# Charge, Small Side Chains and an Acidic Edge: Swaps in a Minibinder Against a Virion Protein

The target was a virion protein, possibly only one domain of it, and the binder was a three-helix minibinder. The structures, gains, losses and null results described here all came from computation; none was measured at the bench.

Target sequence: MVELGYFSKTWVVDVTAASDVFANPGNGQTFMLRADRKIHIARSVDNNAEATTGDCLLLADEPASFAMEVGGSIAFILADGETDGKIFITQVN

Starting binder sequence: SFLSESGRRFAEEFFEKDRSIGAVRRQAERLLEQASSPEEREVAVERLEKRHARALGRELEKAVKKGILSKEEAREVAQPILEAIREAIAAANN

Backbone model:
């Protein structure tokens, strides 16, 4: 049986001007992230990632796919000038 | 302490960008639930306070550079904002 991938679960978390983190809830897997604001993101191999405004920029409503290692995490922070928003992280497969 | 008009406006705008104290509390509740020991919980509180303090510091530096606040006004407004953040985190930790 061949699977082409599924959106199995989505987490919705606040994104603010203070860095926050989403830790991999299980095995190393592929995730899709979307935010309703312009944000910066940074990955880490441990569960304590931190994002700064010098990290990778993601535009509002543009999805980004990424993989997380077991025990890894992704961090996120608002870009300058943005108001609080939401991040939608979906597990693929 | 008494805040200038510019300081008061800054505080109101800052909390609007962070979606108010409610957003801080929700963030804290989620992260503290993940802690598996009193030591991990203490580290999580320290991280939250530090990250919010950095966010505040960045906004204060921009406001001073733009002439919206003096350095003294920035120092004065920082304290009540940090106190509100600490209170929200403490409420989530109970």
């Amino acid at each position: 049986m061949v699977e082409l991938g599924y959106f199995s679960k989505t987490w919705v978390v606040d994104v603010t001007a203070a860095s926050d983190v989403f830790a991999n809830p299980g095995n190393g897997q592929t995730f899709m992230l979307r935010a309703d604001r312009k944000i910066h993101i940074a990955r880490s191999v441990d569960n304590n990632a931190e994002a700064t405004t010098g990290d990778c920029l993601l535009l509002a409503d543009e999805p980004a796919s990424f993989a997380m290692e077991v025990g890894g995490s992704i961090a996120f922070i608002l870009a300058d000038g943005e108001t609080d928003g939401k991040i939608f992280i979906t597990q693929v497969n | 302490s008494f805040l200038s008009e510019s300081g008061r406006r800054f505080a109101e705008e800052f909390f609007e960008k962070d979606r108010s104290i409610g957003a801080v509390r929700r963030q804290a509740e989620r992260l503290l639930e993940q802690a598996s020991s009193p030591e991990e919980r203490e580290v999580a509180v320290e991280r939250l306070e530090k990250r919010h303090a950095r966010a505040l510091g960045r906004e204060l530096e921009k406001a001073v550079k733009k002439g919206i606040l003096s350095k003294e006004e920035a120092r004065e407004v920082a304290q009540p904002i940090l106190e509100a953040i600490r209170e929200a985190i403490a409420a989530a930790n109970n």

The site posed a problem of mixed chemistry. Much of it was acidic: the target's D14, D20, E50, D80, E82 and D84 all lay there, with K86 as a lone basic neighbour. Between the acids sat a stretch of small residues, T16, A17, A18 and S19, and a polar loop, N47 to A49. A binder therefore had to answer negative charge without neglecting a shallow, partly greasy surface.

The starting binder relied on basic side chains. On helix 2, its R26 paired with the target's D14 and its R30 with D20. On helix 3, its R54 paired with E50, while R58 and K62 both paired with D80. Its R47 and R51 reached the polar loop, and its A55 rested on the target's A17 and A18.

## The end of helix 1 and the loop after it

Trial 1 combined F14Y, E16D and R19V. Together they were predicted to be strongly advantageous, and all three were carried forward. Before the swaps, R19 in the loop lay against the target's D84, while F14 and E16 on helix 1 had no steady contact. Afterwards V19 rested on the target's T16 and A17, D16 only grazed D84, and Y14 still touched nothing steadily. Nearby, the binder's D18 gained a backbone-to-backbone hydrogen bond with A17. A small greasy side chain plausibly suits T16 and A17 better than a charged one, but the three swaps were not separated.

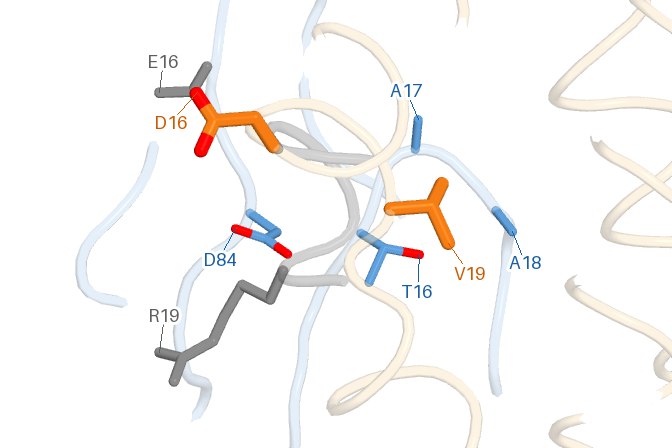
R19V and E16D near the target's T16, A17, A18 and D84, with the old side chains in gray, the new ones in orange and the target's residues in blue. Only one of the repeated predictions is pictured each time, with dashes for its possible hydrogen bonds; the text goes by what most predictions agree on, which may be fewer bonds.

## Helix 2 against the acidic strands

Trial 2 combined R26L, R30S and K62E. The set was predicted to be severely damaging, so the running best stood. In it, R26 formed a salt bridge with the target's D14, R30 formed one with D20 and also bonded to the backbone of V21, and K62 on helix 3 paired with D80. The variant gave no trustworthy placement, so its new contacts cannot be read. Removing two positive charges and reversing a third beside acids is a likely cause, though the blame cannot be divided.

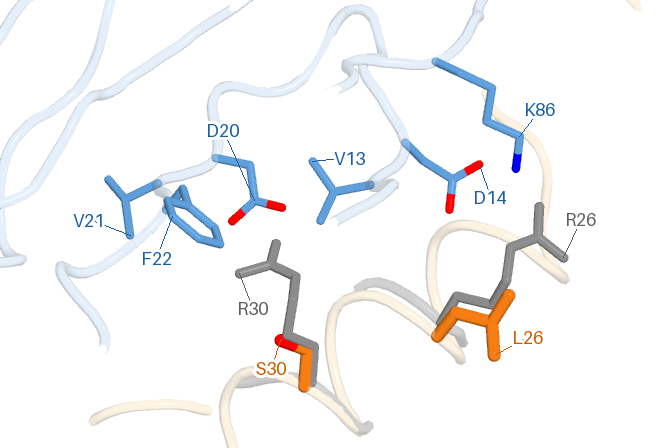
R30S and R26L near the target's V13, D14, D20, V21, F22 and K86.

Trial 3 combined D18G, S20F and R30E. This too was predicted to be severely damaging, and nothing was kept. The running best had D18 bonded through its backbone to the target's A17, S20 hydrogen-bonded to D84, and R30 paired with D20. No reliable arrangement emerged for the variant. Glutamate at 30 would put like charge near D20, which may have contributed, but the other two swaps cannot be excluded.

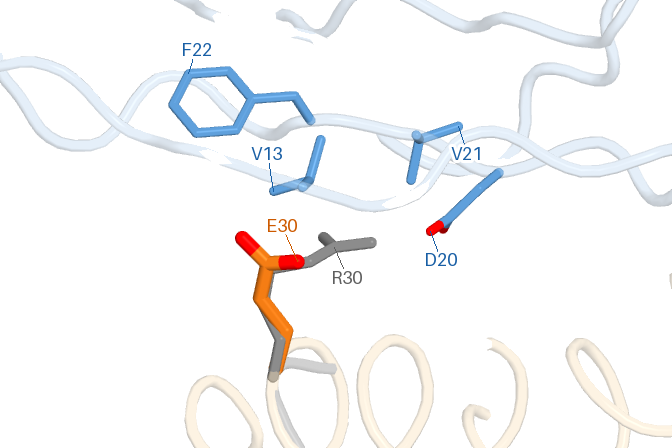
R30E near the target's V13, D20, V21 and F22.

Trial 4 tested L31I alone. It was predicted to be tolerated, with essentially no change, and was not carried forward. L31 had made only light contact with the target's D20 and V21; I31 kept a light touch on D20. Leucine and isoleucine are alike in size and greasiness, which probably explains the neutral result.

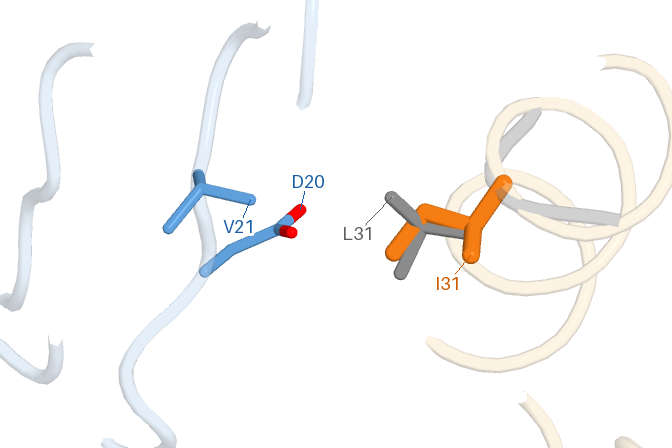
L31I near the target's D20 and V21.

Trial 5 combined R26K, R30W and L31F. The prediction was of severe damage, and the running best was unchanged. R26 and R30 had been holding the target's D14 and D20, while L31 sat lightly at the edge. Again the model offered no dependable placement. Lysine at 26 kept its positive charge, whereas tryptophan at 30 gave one up, a plausible liability beside D20. The effect of each swap remains unknown.

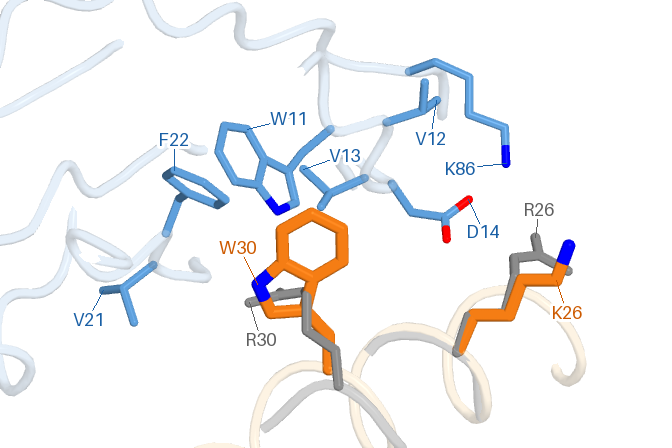
R30W and R26K near the target's W11, V12, V13, D14, V21, F22 and K86.

## The loop and helix 3

Trial 6 tested V19G alone. It was predicted to be severely damaging and was dropped. V19 had rested on the target's T16 and A17; G19 only skimmed D84. The neighbouring K17 and D18 also lost their backbone hydrogen bonds, to D84 and A17 respectively, although R51 picked up contacts with S19, N48 and E50. Glycine has no side chain to cover T16 and A17, which probably accounts for much of the loss.

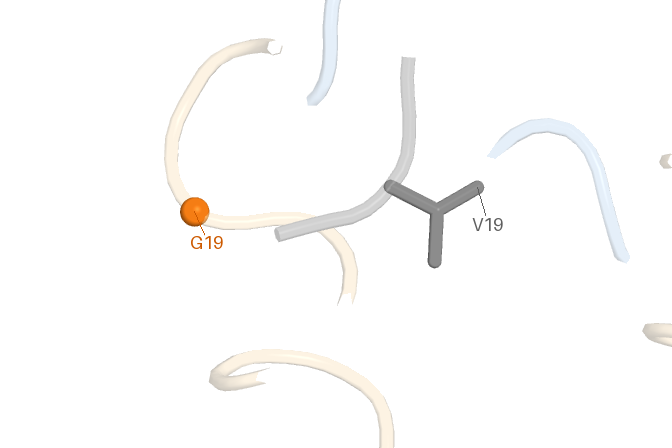
V19G in the loop, with the old binder laid onto the new pose and no target residue close enough to be drawn.

Trial 7 combined R26Y, R51Y and K62E. The trio was predicted to be severely damaging, leaving the running best in place. R26 had paired with the target's D14 and K62 with D80, while the side chain of R51 had bonded to the backbone of A49. The variant's position on the target could not be trusted. All three swaps removed positive charge from an acidic site, a reasonable suspicion but not a verdict on any one of them.

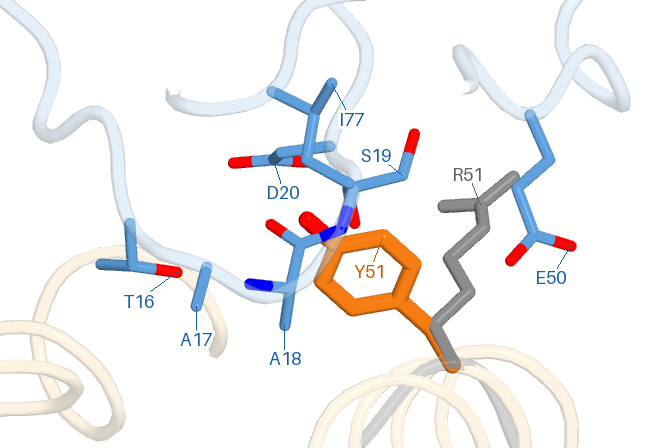
R51Y near the target's T16, A17, A18, S19, D20, E50 and I77.

Trial 8 combined D18G, L31A and R47A. As a set they were predicted to be damaging, though not severely, and were not adopted. G18 preserved the backbone hydrogen bond to the target's A17. A31 lost the light contact of L31, and A47 lost the hydrogen bond and packing that R47 had made with N48. R51 formed a salt bridge with D20 but let go of the backbone of A49. Alanine is too short to replace arginine's reach at 47, a possible cause that this mixed trial cannot confirm.

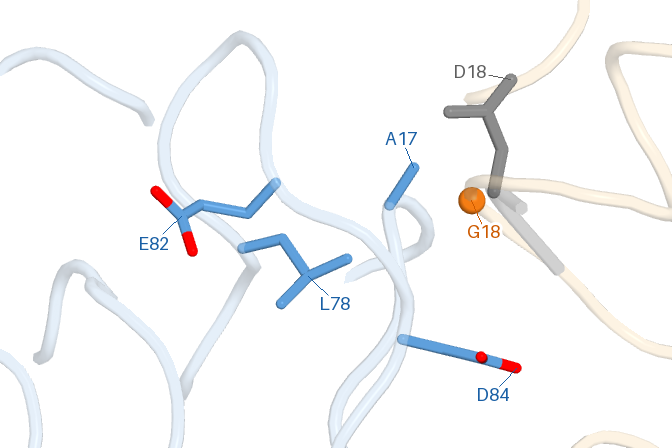
D18G near the target's A17, L78, E82 and D84.

## Position 18 and position 51

Trial 9 tested D18L alone. It was predicted to be advantageous, by a clear margin, and became part of the running best. The backbone hydrogen bond to the target's A17 survived, and the leucine side chain now also lay against A17. Elsewhere R51 gained contact with V21 and a hydrogen bond to N48, while S20 lost its bond to D84 and R47 its bond to N48. A greasy side chain probably suits A17 better than a charged one.

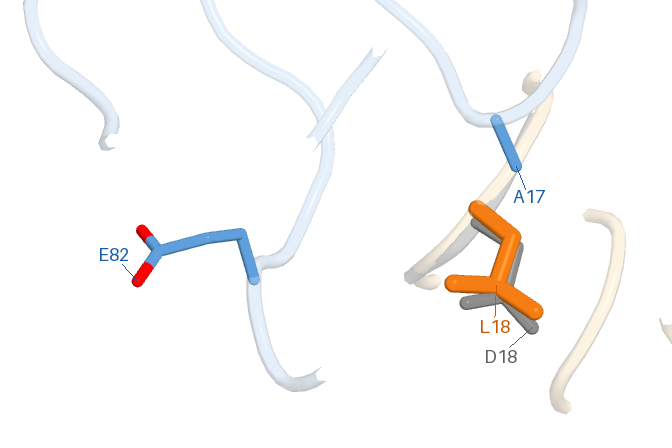
D18L near the target's A17 and E82.

Trial 10 tested R51Y alone. It was predicted to be damaging, to a moderate degree, and was rejected. R51 had bonded to the backbones of the target's S19 and A49 and to N48, and had rested on V21. Y51 made a different set of contacts, lying against S19 and E50 and bonding to the backbones of N48 and A49. L18 meanwhile lost its packing on A17. Tyrosine lacks arginine's positive charge, a likely drawback at so acidic a site.

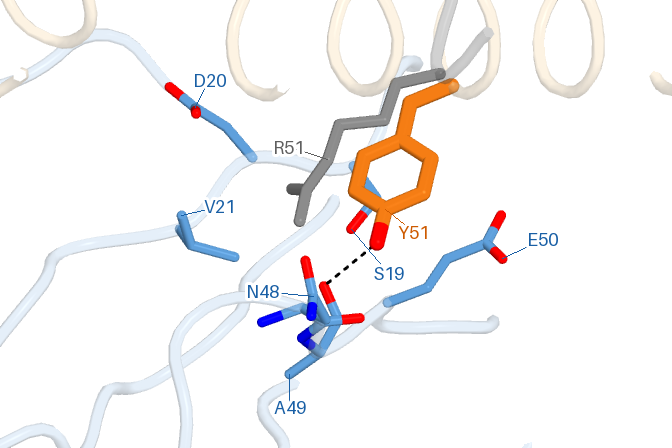
R51Y near the target's S19, D20, V21, N48, A49 and E50.

Trial 11 combined L18F, A23I and R54S. Their joint effect was predicted to be severely damaging, and none was kept. F18 only brushed the target's T16, A17, E82 and D84, and the backbone bond to A17 was gone. I23 stayed against D14 and also reached D84, whereas S54 lost the salt bridge that R54 had made with E50. V19 came away from T16 and A17. The lost charge pair may have mattered, but the trial does not isolate it.

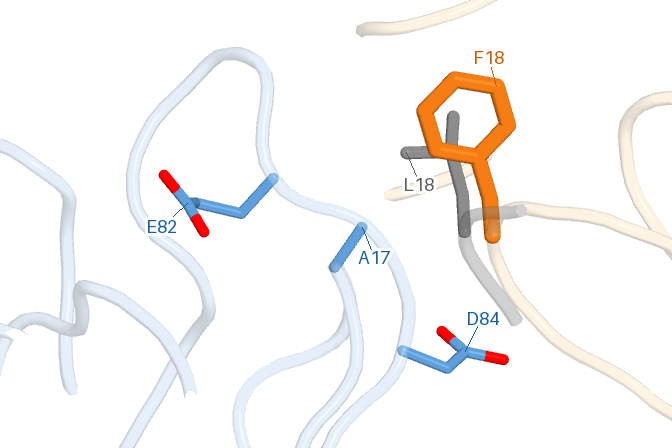
L18F near the target's A17, E82 and D84 in the variant that also carried A23I and R54S.

Trial 12 tested L18F alone. It was predicted to be damaging, less so than the preceding set, and the running best kept its leucine. F18 held both the backbone bond to the target's A17 and the packing on it. The losses were next door: V19 left T16 and A17, and Q27 lost its hydrogen bond to D20. The larger aromatic ring may have disturbed the fit around it. The milder result also suggests that A23I, R54S or both had added to the earlier damage.

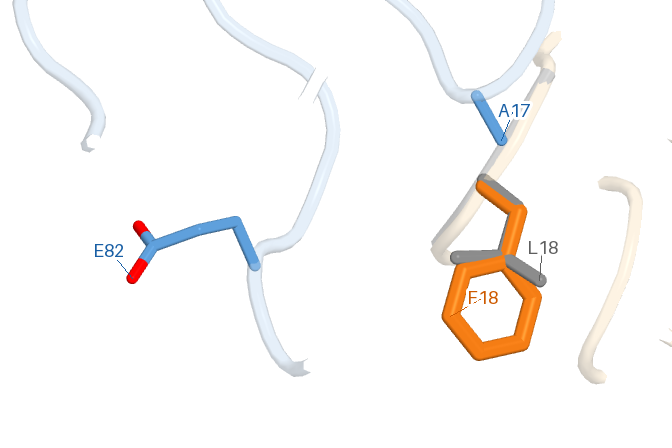
L18F as a lone swap, near the target's A17 and E82.

Trial 13 tested R51S alone. It was predicted to be severely damaging and was discarded. Every contact of R51, with the target's S19, V21, N48 and A49, disappeared, and the binder's whole pose shifted. L18 lost its packing on A17, V19 its packing on T16, and Q27 its hydrogen bond to D20. Serine is short and uncharged, so it probably could not span the distance that arginine had covered.

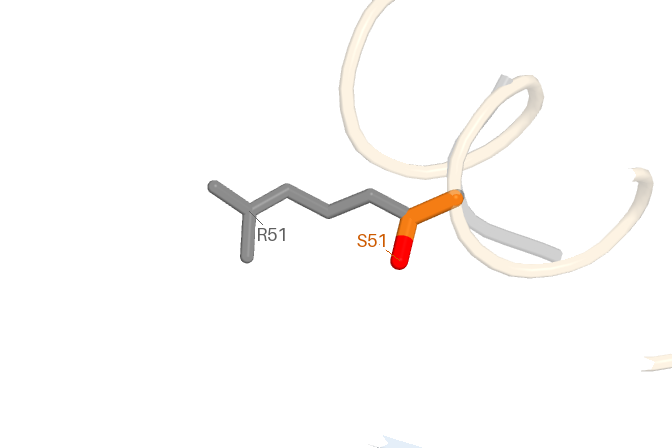
R51S on helix 3, with the old binder laid onto the new pose and no target residue close enough to be drawn.

## Across the helices

Trial 14 combined V19M, R26P and R30K. The combination was predicted to be severely damaging, and the running best remained. V19 had covered the target's T16 and A17, R26 had paired with D14, and R30 had paired with D20 and bonded to the backbone of V21. What replaced these contacts is unknown, because the modelled placement was unreliable. Proline fits poorly within a helix, so R26P is a natural suspect, but the trial does not single it out.

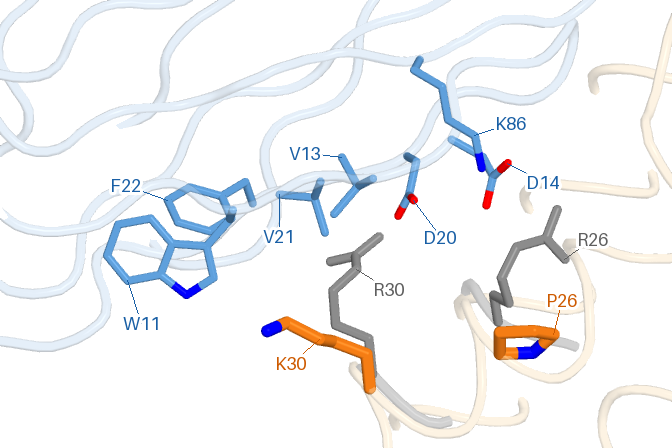
R30K and R26P near the target's W11, V13, D14, D20, V21, F22 and K86.

Trial 15 tested K62H alone. It was predicted to be tolerated, with no meaningful change, and lysine was retained. K62 had formed a salt bridge with the target's D80; H62 had no steady contact. That charge pair therefore seems to have contributed little to the predicted binding.

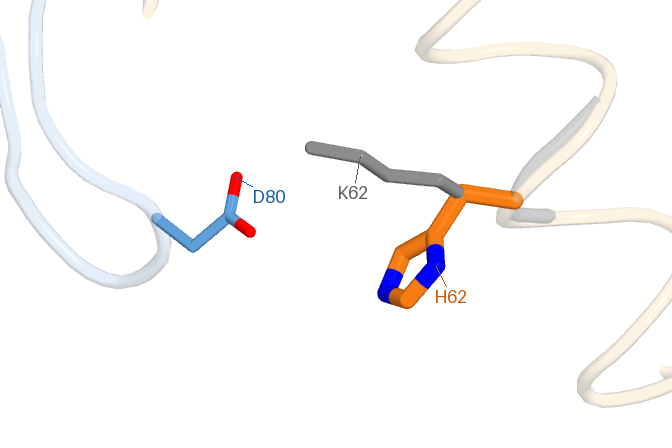
K62H near the target's D80.

Trial 16 combined L18N, V19R and A55F. This group was predicted to be severely damaging and was not adopted. L18 and V19 had covered the target's T16 and A17, and A55 had sat against A18. The variant yielded no believable placement. Polar or charged groups at 18 and 19 and a bulky ring at 55 are all poor matches for small, partly greasy neighbours, but their shares cannot be told apart.

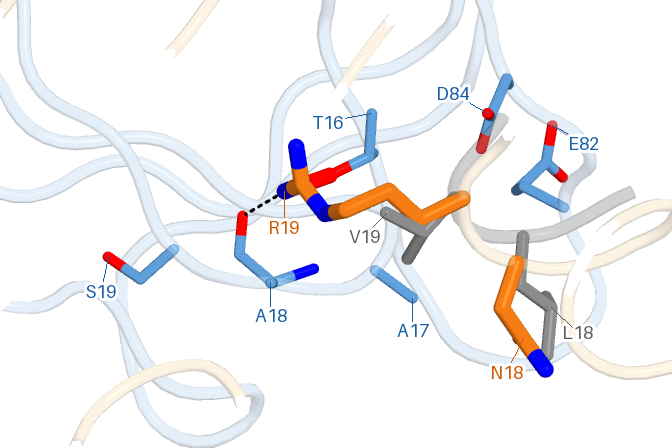
V19R and L18N near the target's T16, A17, A18, S19, E82 and D84.

Trial 17 tested Q27H alone. It was predicted to be damaging, moderately so, and glutamine stayed. H27 kept both the hydrogen bond to the target's D20 and the packing on it, so its own contacts do not explain the loss. The visible change was at R51, which left V21 while gaining contacts with N48 and E50.

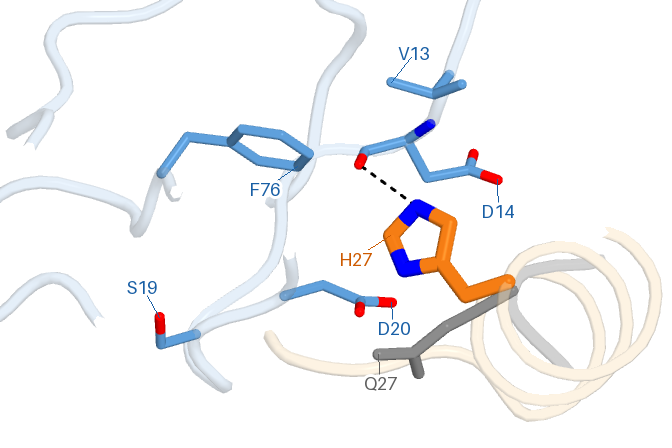
Q27H near the target's V13, D14, S19, D20 and F76.

## The final binder

The overall best was the design reached with D18L in trial 9. It carried F14Y, E16D, D18L and R19V, and was predicted to be far better than the starting binder.

Final binder sequence: SFLSESGRRFAEEYFDKLVSIGAVRRQAERLLEQASSPEEREVAVERLEKRHARALGRELEKAVKKGILSKEEAREVAQPILEAIREAIAAANN

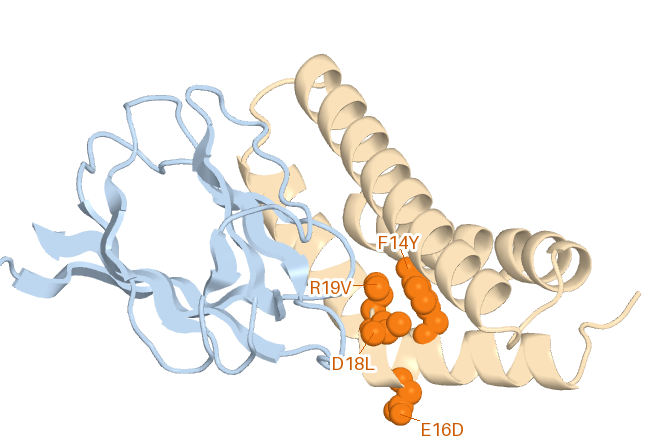
The whole final complex, with the target in pale blue, the binder in pale orange and the side chains that differ from the start shown as orange spheres.

## What this target wants from a binder

The predictions favor small or medium greasy side chains where the binder meets the target's T16 and A17. At 19, valine was clearly preferred to glycine; arginine and methionine there were judged only alongside other swaps. At 18, leucine did better than aspartate and better than phenylalanine, so greasiness helped but an aromatic ring did not.

They also favor a long, positively charged side chain at 51, which can reach S19, V21 and the N48 to A49 loop. Tyrosine was a poorer substitute and serine a much poorer one. At 27, glutamine facing D20 was preferred to histidine, for reasons the contacts leave open.

R26 and R30, facing D14 and D20, are best kept. Every trial that changed either was predicted to be severely damaging, even when lysine preserved the charge, but other swaps were always present, so this is a caution and not proof. The same doubt covers R47, R54 and A55, and the benefit of Y14 and D16.

There is more freedom at 31, where isoleucine was tolerated, and at 62, where histidine was. That freedom should not be stretched to glutamate at 62, which appeared only in severely damaging combinations. Above all, the predictions advise against leaving T16 and A17 uncovered, and against giving up the arginine at 51.